Learning to design a minibinder against a bacterial GAF domain-containing protein

The target is a bacterial GAF domain-containing protein: MAEELTFISGSKEEQYLSLLPQVRSLIEGEVDLVANLANVAAALKEAFDFFWVGFYLVKQDQLVLGPFQGPVACTRIRKGKGVCGTAWQEGATLLVPDVEVFPGHIACSSLSRSEIVVPLIKDGEVWGVLDIDSDLLNFFDETDRKYLEEMCGYLSK

The starting minibinder is: MSERVRRIMREIIERDIREIVEQFRARGITDFTIEPAVVLGSFVLAVKYRRPGKSKERYPNMSLWGLKLSPEEREAVREFLEYHRELSR

Predicted complex (target, then binder):
Amino acid sequence: MAEELTFISGSKEEQYLSLLPQVRSLIEGEVDLVANLANVAAALKEAFDFFWVGFYLVKQDQLVLGPFQGPVACTRIRKGKGVCGTAWQEGATLLVPDVEVFPGHIACSSLSRSEIVVPLIKDGEVWGVLDIDSDLLNFFDETDRKYLEEMCGYLSK
Amino acid sequence: MSERVRRIMREIIERDIREIVEQFRARGITDFTIEPAVVLGSFVLAVKYRRPGKSKERYPNMSLWGLKLSPEEREAVREFLEYHRELSR
Repeated sequence: MAEELTFISGSKEEQYLSLLPQVRSLIEGEVDLVANLANVAAALKEAFDFFWVGFYLVKQDQLVLGPFQGPVACTRIRKGKGVCGTAWQEGATLLVPDVEVFPGHIACSSLSRSEIVVPLIKDGEVWGVLDIDSDLLNFFDETDRKYLEEMCGYLSK
Repeated sequence: MSERVRRIMREIIERDIREIVEQFRARGITDFTIEPAVVLGSFVLAVKYRRPGKSKERYPNMSLWGLKLSPEEREAVREFLEYHRELSR
């Protein structure tokens, strides 16, 4: 039986505050990681209509494409390369207002202009990243960082 | 808040609004509002917009990252945020 999510109108913070407990409940009701990643990507896509939202998972020495919503993307990213690889290497969220001036940016889509990448961390180890792209400059702010970090925390329990 | 800080903030806001409008014009987006705001200690432009032919509204907080701010402008933003924080106590 599919869960029904409620999406509201309002400020970005109000939308996150409404969405977070629903996503938490969805994740707690499912033990399979891939299913949870797929549903989180779908929930974020529907709530915010991001240009691209998805996950990359650490497999050996690379990030490998996981569940996502949006256009076809790069399948593998090396540690320290691009925004995703740098977020992995640093173990920290990267909020990038303009991807074209980010050193070492990997252009998986020519339409992407700004990006936020949140590492998935368990016991001090990065096991993947949440990657979100916009076709608009300066699309992300500290509100996204705050609530996406909290949401990613649900995935690393 | 000093008149210098107020003037510089106005100039930043007007410039960043023009940039957002240009992005929107390039994409055919004509249905939007833009409001200055302080969110989580950061100055943003709170935007509501809808793409042509789409029903869903989107609500980004488009940030004023320091890549486009001069040192004087960054100091004015810092002073503005300090003033705003004092008012919220």

All structures and binding outcomes here come from computation, and none has been measured.

Mutant 1. Problem: Binder Val39, on strand 1, grazes target Asp141 and Thr143, while binder Met62, on strand 3, rests against target Leu136. What does V39I/M62I do to the starting design? Solution: It causes a large predicted loss, and the binder can no longer be placed reliably. Branched isoleucine may fit Leu136 less well than flexible methionine, but either swap could be responsible.

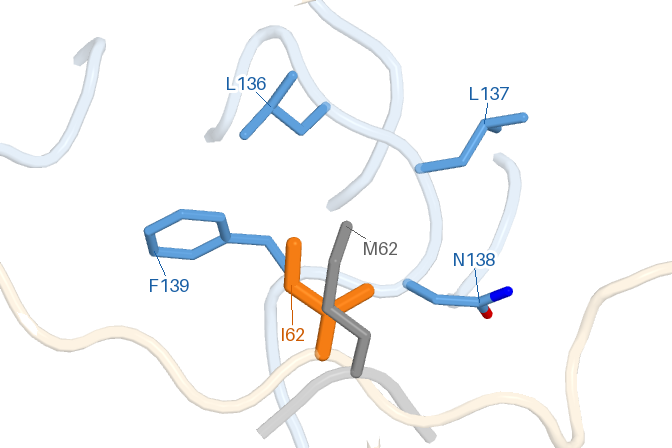
M62I near target Leu136 and Phe139, with the old side chain in gray, the new one in orange and target residues in blue. These views use one predicted model apiece and draw its polar contacts as dashes; only those that persist from model to model count as bonds in the text.

Mutant 2. Problem: On binder strand 3, Arg58 lies against target Asp49 and forms a salt bridge with it, while Ser63 hydrogen-bonds to the backbone of target Asn138 and Phe140. How does R58K/S63V fare? Solution: Predicted affinity decreases sharply, leaving no dependable binding geometry. Lysine keeps the charge but lacks arginine's flat tip, and valine has no hydroxyl, so both may contribute.

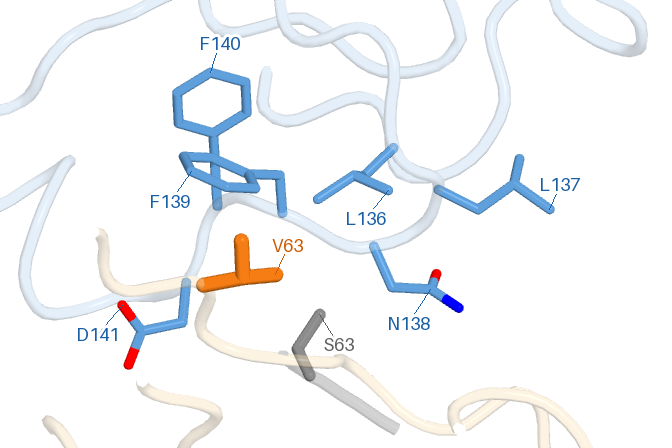
S63V, overlaid on the earlier pose, near target Asn138 and Phe140.

Mutant 3. Problem: What if R58I alone replaces the binder arginine that meets target Asp49? Solution: The mutant is a much poorer predicted binder, with no clear docking position. A short, branched side chain probably cannot cover the surface arginine reaches, and offers nothing in exchange for the salt bridge.

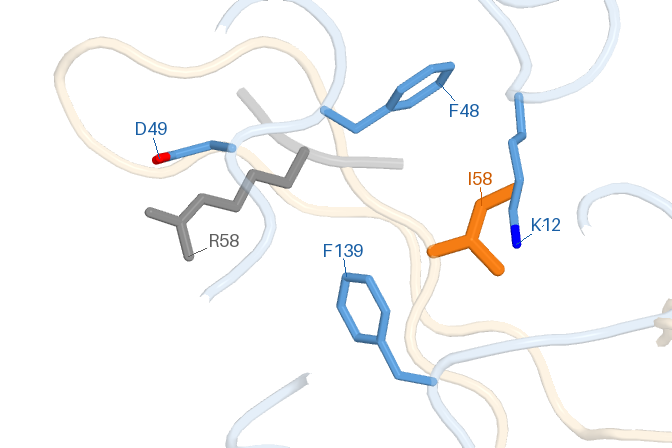
R58I, overlaid on the earlier pose, near target Phe48 and Asp49.

Mutant 4. Problem: Binder Gln23, on helix 1, contacts target Leu136 and Leu137 and hydrogen-bonds to the Leu137 backbone. How does Q23V suit these leucines? Solution: The swap is predicted to be strongly deleterious, and the complex becomes uncertain. Although valine is hydrophobic, the site seems to favor glutamine's reach and its amide, since even a greasy patch has a polar backbone.

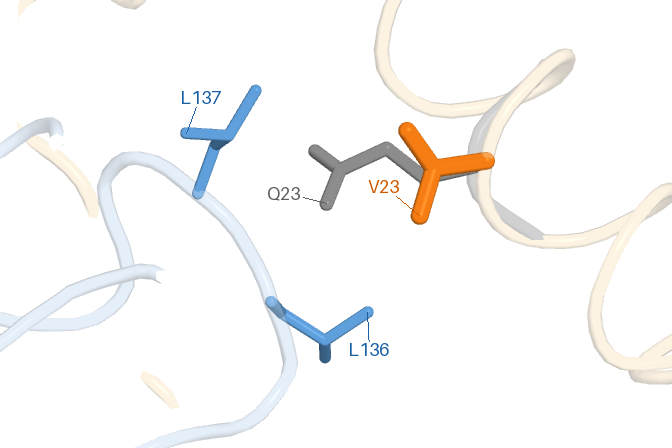
Q23V, superimposed on the earlier pose, beside target Leu136 and Leu137.

Mutant 5. Problem: On binder strand 3, Tyr59 touches target Gly10 and Gln15, and Ser63 bonds to the target backbone at Asn138 and Phe140. What follows from Y59H/S63N? Solution: A large predicted loss follows, without a trustworthy bound structure. The smaller ring may cover less surface, or asparagine may crowd the backbone pairing. Neither swap is tested alone.

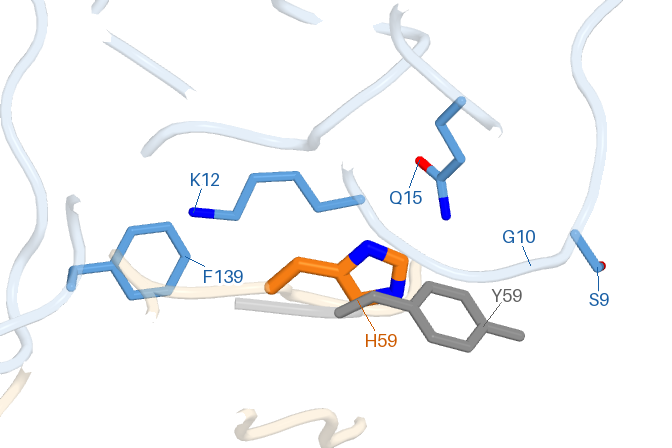
Y59H, laid onto the earlier pose, near target Gly10 and Gln15.

Mutant 6. Problem: Binder Val44, on strand 2, sits against target Asp141. What does the extra carbon of V44I do? Solution: Predicted affinity decreases greatly, and no reliable placement emerges. Space beside Asp141 may be tight, although the contacts hardly explain so large an effect.

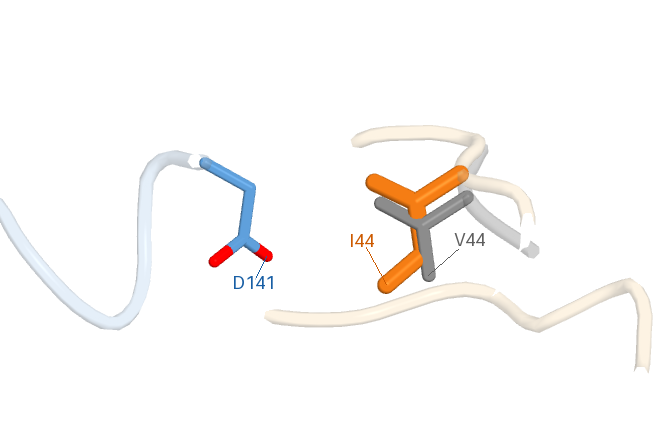
V44I, overlaid on the earlier pose, beside target Asp141.

Mutant 7. Problem: Leu40, in a binder loop, leans on target Glu142 and Thr143. What is the effect of L40A? Solution: This is a poorer predicted binder, whose position on the target is unresolved. Alanine is probably too short to preserve leucine's packing against this target helix.

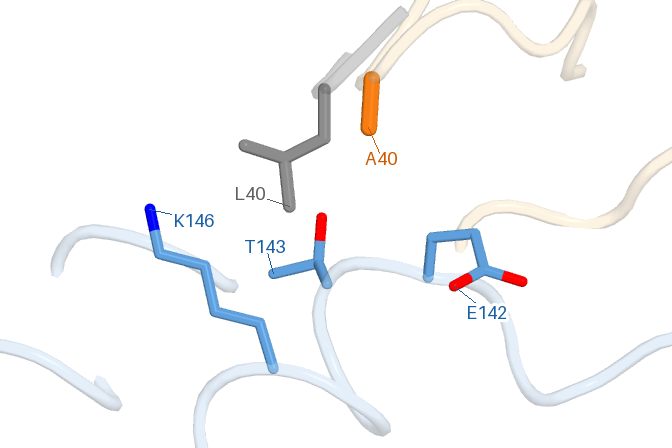
L40A facing target Glu142, Thr143 and Lys146.

Mutant 8. Problem: Binder Val44 meets target Asp141, and Trp65, in a binder loop, only brushes target Pro97. How does V44R/W65F compare with the starting design? Solution: The pair is predicted to be deleterious, and the complex is too uncertain to show new contacts. Arginine could in principle pair with aspartate, yet it may be too bulky here. The share owed to Phe65 is unknown.

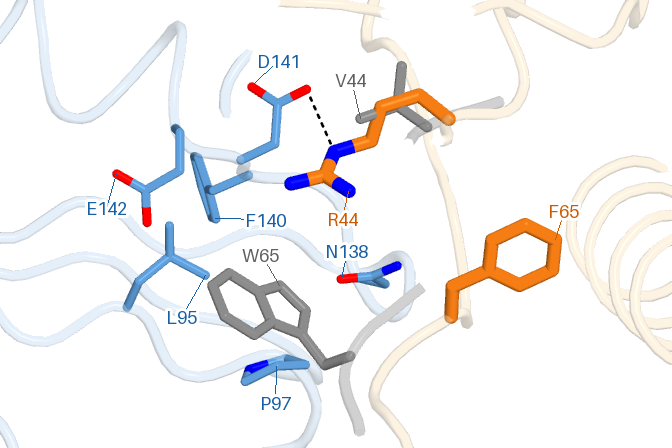
V44R/W65F near target Pro97, Asn138 and Asp141.

Mutant 9. Problem: Lys56, in a binder loop, hydrogen-bonds to the backbone of target Glu46. What happens with K56R? Solution: The result is a predicted loss, with no well-defined binding mode. The charge is unchanged, which suggests that the size or bonding geometry of the side chain matters.

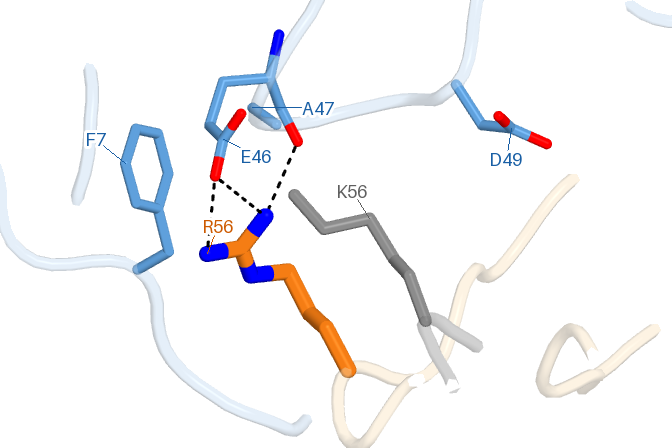
K56R near target Glu46, Ala47 and Asp49.

Mutant 10. Problem: Binder Trp65 makes only glancing contact with target Pro97. What does W65N bring? Solution: It brings a large predicted gain and replaces the starting design as the best design so far. Asn65 settles against Pro97, and its backbone hydrogen-bonds to target Asn138. Elsewhere, binder Glu19 meets target Leu137 and binder Lys68 forms a salt bridge with target Asp98, while binder Tyr59 leaves target Gln15. Removing the bulky ring plausibly lets the loop approach more closely.

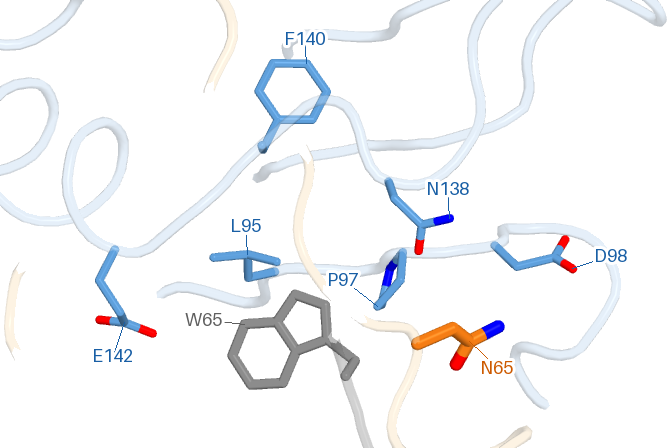
W65N near target Pro97, Asp98 and Asn138.

Mutant 11. Problem: With Asn65 in place, Tyr49 on binder strand 2 hydrogen-bonds to target Asp49, and binder Tyr59 covers target Gly10 and Ser11. How does Y49H/Y59F perform? Solution: It is a far poorer predicted binder and cannot be docked with confidence. Both swaps remove a tyrosine hydroxyl. Losing the bond to Asp49 is a plausible cause, though the two effects cannot be separated.

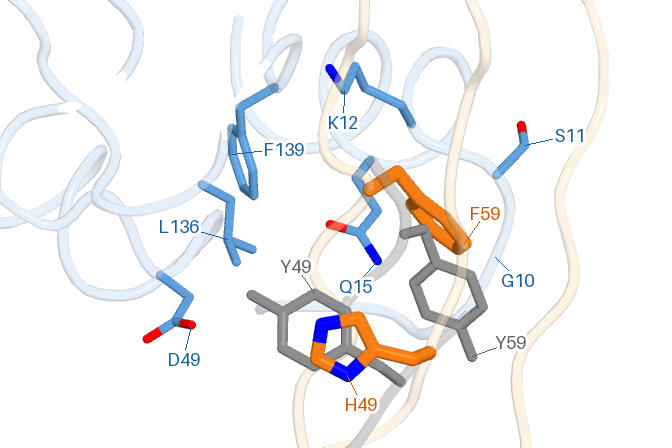
Y49H/Y59F, superimposed on the earlier pose, near target Gly10, Ser11 and Asp49.

Mutant 12. Problem: Binder Glu11, on helix 1, has no lasting contact with the target. Does reversing its charge with E11R matter? Solution: Yes, predicted affinity decreases. Arg11 finds no steady partner either, but binder Glu19, Arg58 and Lys68 lose their contacts with target Leu137, Ala47 and Asp98, respectively. The effect appears indirect, perhaps through the binder's overall charge or the position of its helix.

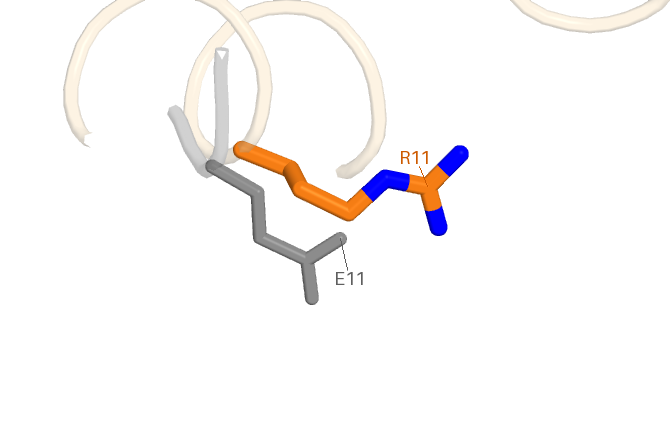
E11R, with no target residue close enough to be drawn.

Mutant 13. Problem: Binder Arg27, on helix 1, forms a salt bridge with target Asp135, bonds to its backbone and touches target Leu136. It also lies near the like charge of target Arg113. Which way does R27E tip the balance? Solution: It produces a large predicted loss, and the bound arrangement becomes unclear. Facing Asp135 with another acid probably costs more than any attraction to Arg113 returns.

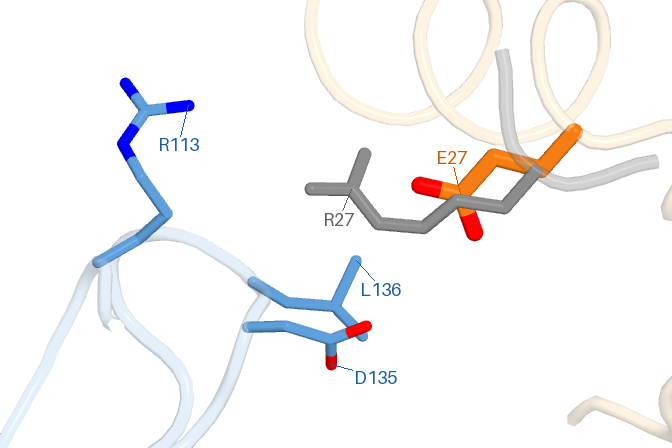
R27E, laid onto the earlier pose, near target Arg113, Asp135 and Leu136.

Mutant 14. Problem: Binder Ser42, on strand 2, just reaches target Glu142. What comes of S42E? Solution: The swap is predicted to be roughly neutral and is not kept. Glu42 lies against Glu142, while the salt bridge from binder Lys68 to target Asp98 disappears. The added packing may be offset by that loss or by repulsion between the glutamates.

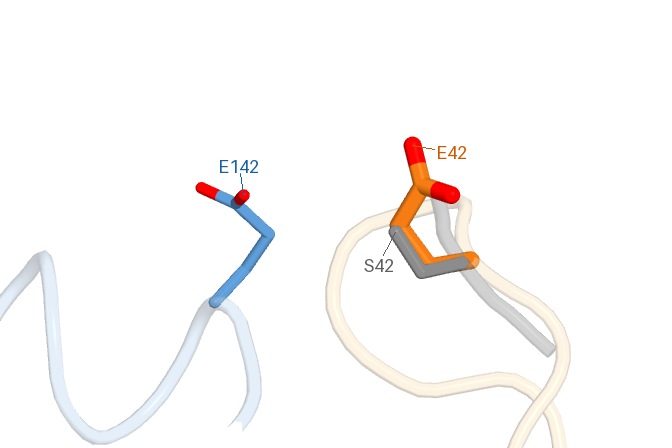
S42E beside target Glu142.

Mutant 15. Problem: Binder Leu45, on strand 2, makes no consistent target contact. Binder Arg58 now bonds to the backbone of target Glu46 and Ala47, touches target Phe48 and Asp49, and keeps its salt bridge. What does L45F/R58W do? Solution: Predicted affinity increases, and both swaps join Asn65 in the best design so far. Trp58 spreads over Ala47, Phe48 and Asp49, while Phe45 has no steady target partner. Binder Tyr49 gains packing against target Asp49, as binder Glu19 and Tyr59 release target Leu137 and Ser11. A broad ring may make up for arginine's polar bonds where isoleucine cannot, but Phe45 could also contribute through the binder's fold.

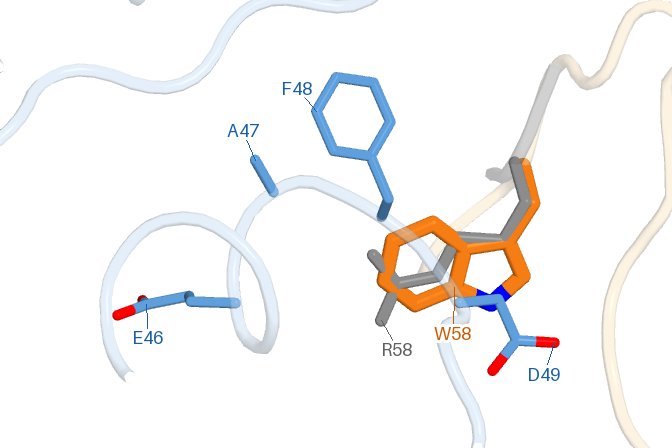
R58W beside target Ala47, Phe48 and Asp49.

Mutant 16. Problem: Binder Pro60, on strand 3, rests on target Phe139. How does P60A turn out? Solution: It is predicted to be beneficial and is kept. Ala60 still contacts Phe139, although binder Tyr49 no longer does. The contacts do not explain the gain, but alanine restores a backbone NH and may suit the strand better than proline.

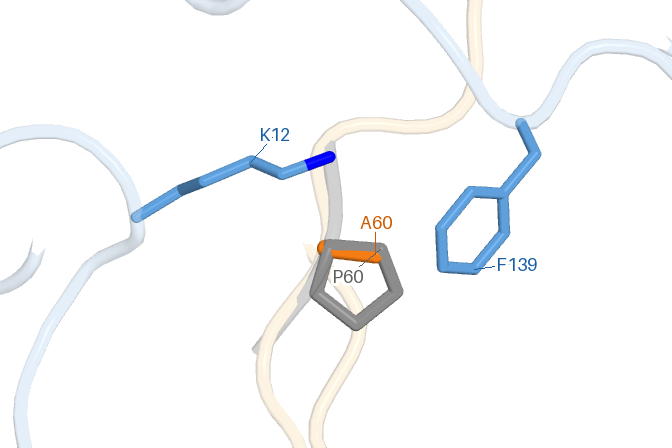
P60A near target Lys12 and Phe139.

The best design overall carries L45F/R58W/P60A/W65N. It is a much better predicted binder than the starting design, with a confidently modelled interface.

Its sequence is: MSERVRRIMREIIERDIREIVEQFRARGITDFTIEPAVVLGSFVFAVKYRRPGKSKEWYANMSLNGLKLSPEEREAVREFLEYHRELSR

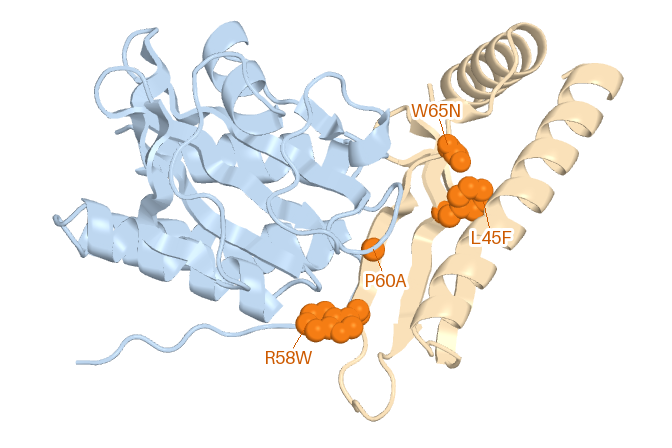
The whole final complex, with the target in pale blue, the binder in pale orange and side chains that differ from the start as orange spheres.

The predictions favor a binder that follows the target from Asp135 to Thr143, pairing with its backbone and covering its hydrophobic side chains. From binder helix 1, Gln23 supplies an amide for the target Leu137 backbone, Phe24 a ring for target Leu136, and Arg27 a positive charge for target Asp135. From strand 3, small Ala60 meets target Phe139, polar Asn61 bonds to target Asp141 and Thr143, and compact Ser63 bonds to the target backbone at Asn138 and Phe140. Binder Val44 and Leu40 add aliphatic packing against target Asp141 and the helix that follows it.

A second patch surrounds target Asp49. Here the predictions favor a binder with lysine at 56 for the target Glu46 backbone, a hydrogen-bonding tyrosine at 49, and a large side chain with a flat face at 58. Binder Arg51 links the patches through salt bridges to target Asp49 and Asp135. At the edges, binder Tyr59 covers target Ser9 and Gly10, and binder Leu67 meets target Val101. Asparagine is strongly favored over tryptophan at binder position 65, although it is not among the final design's main contacts.

The predictions argue against an acid at binder position 27 and against short hydrophobic replacements at 23, 40 and 58. They also call for care with swaps that look harmless, since conservative V44I and K56R and distant E11R all lower predicted affinity.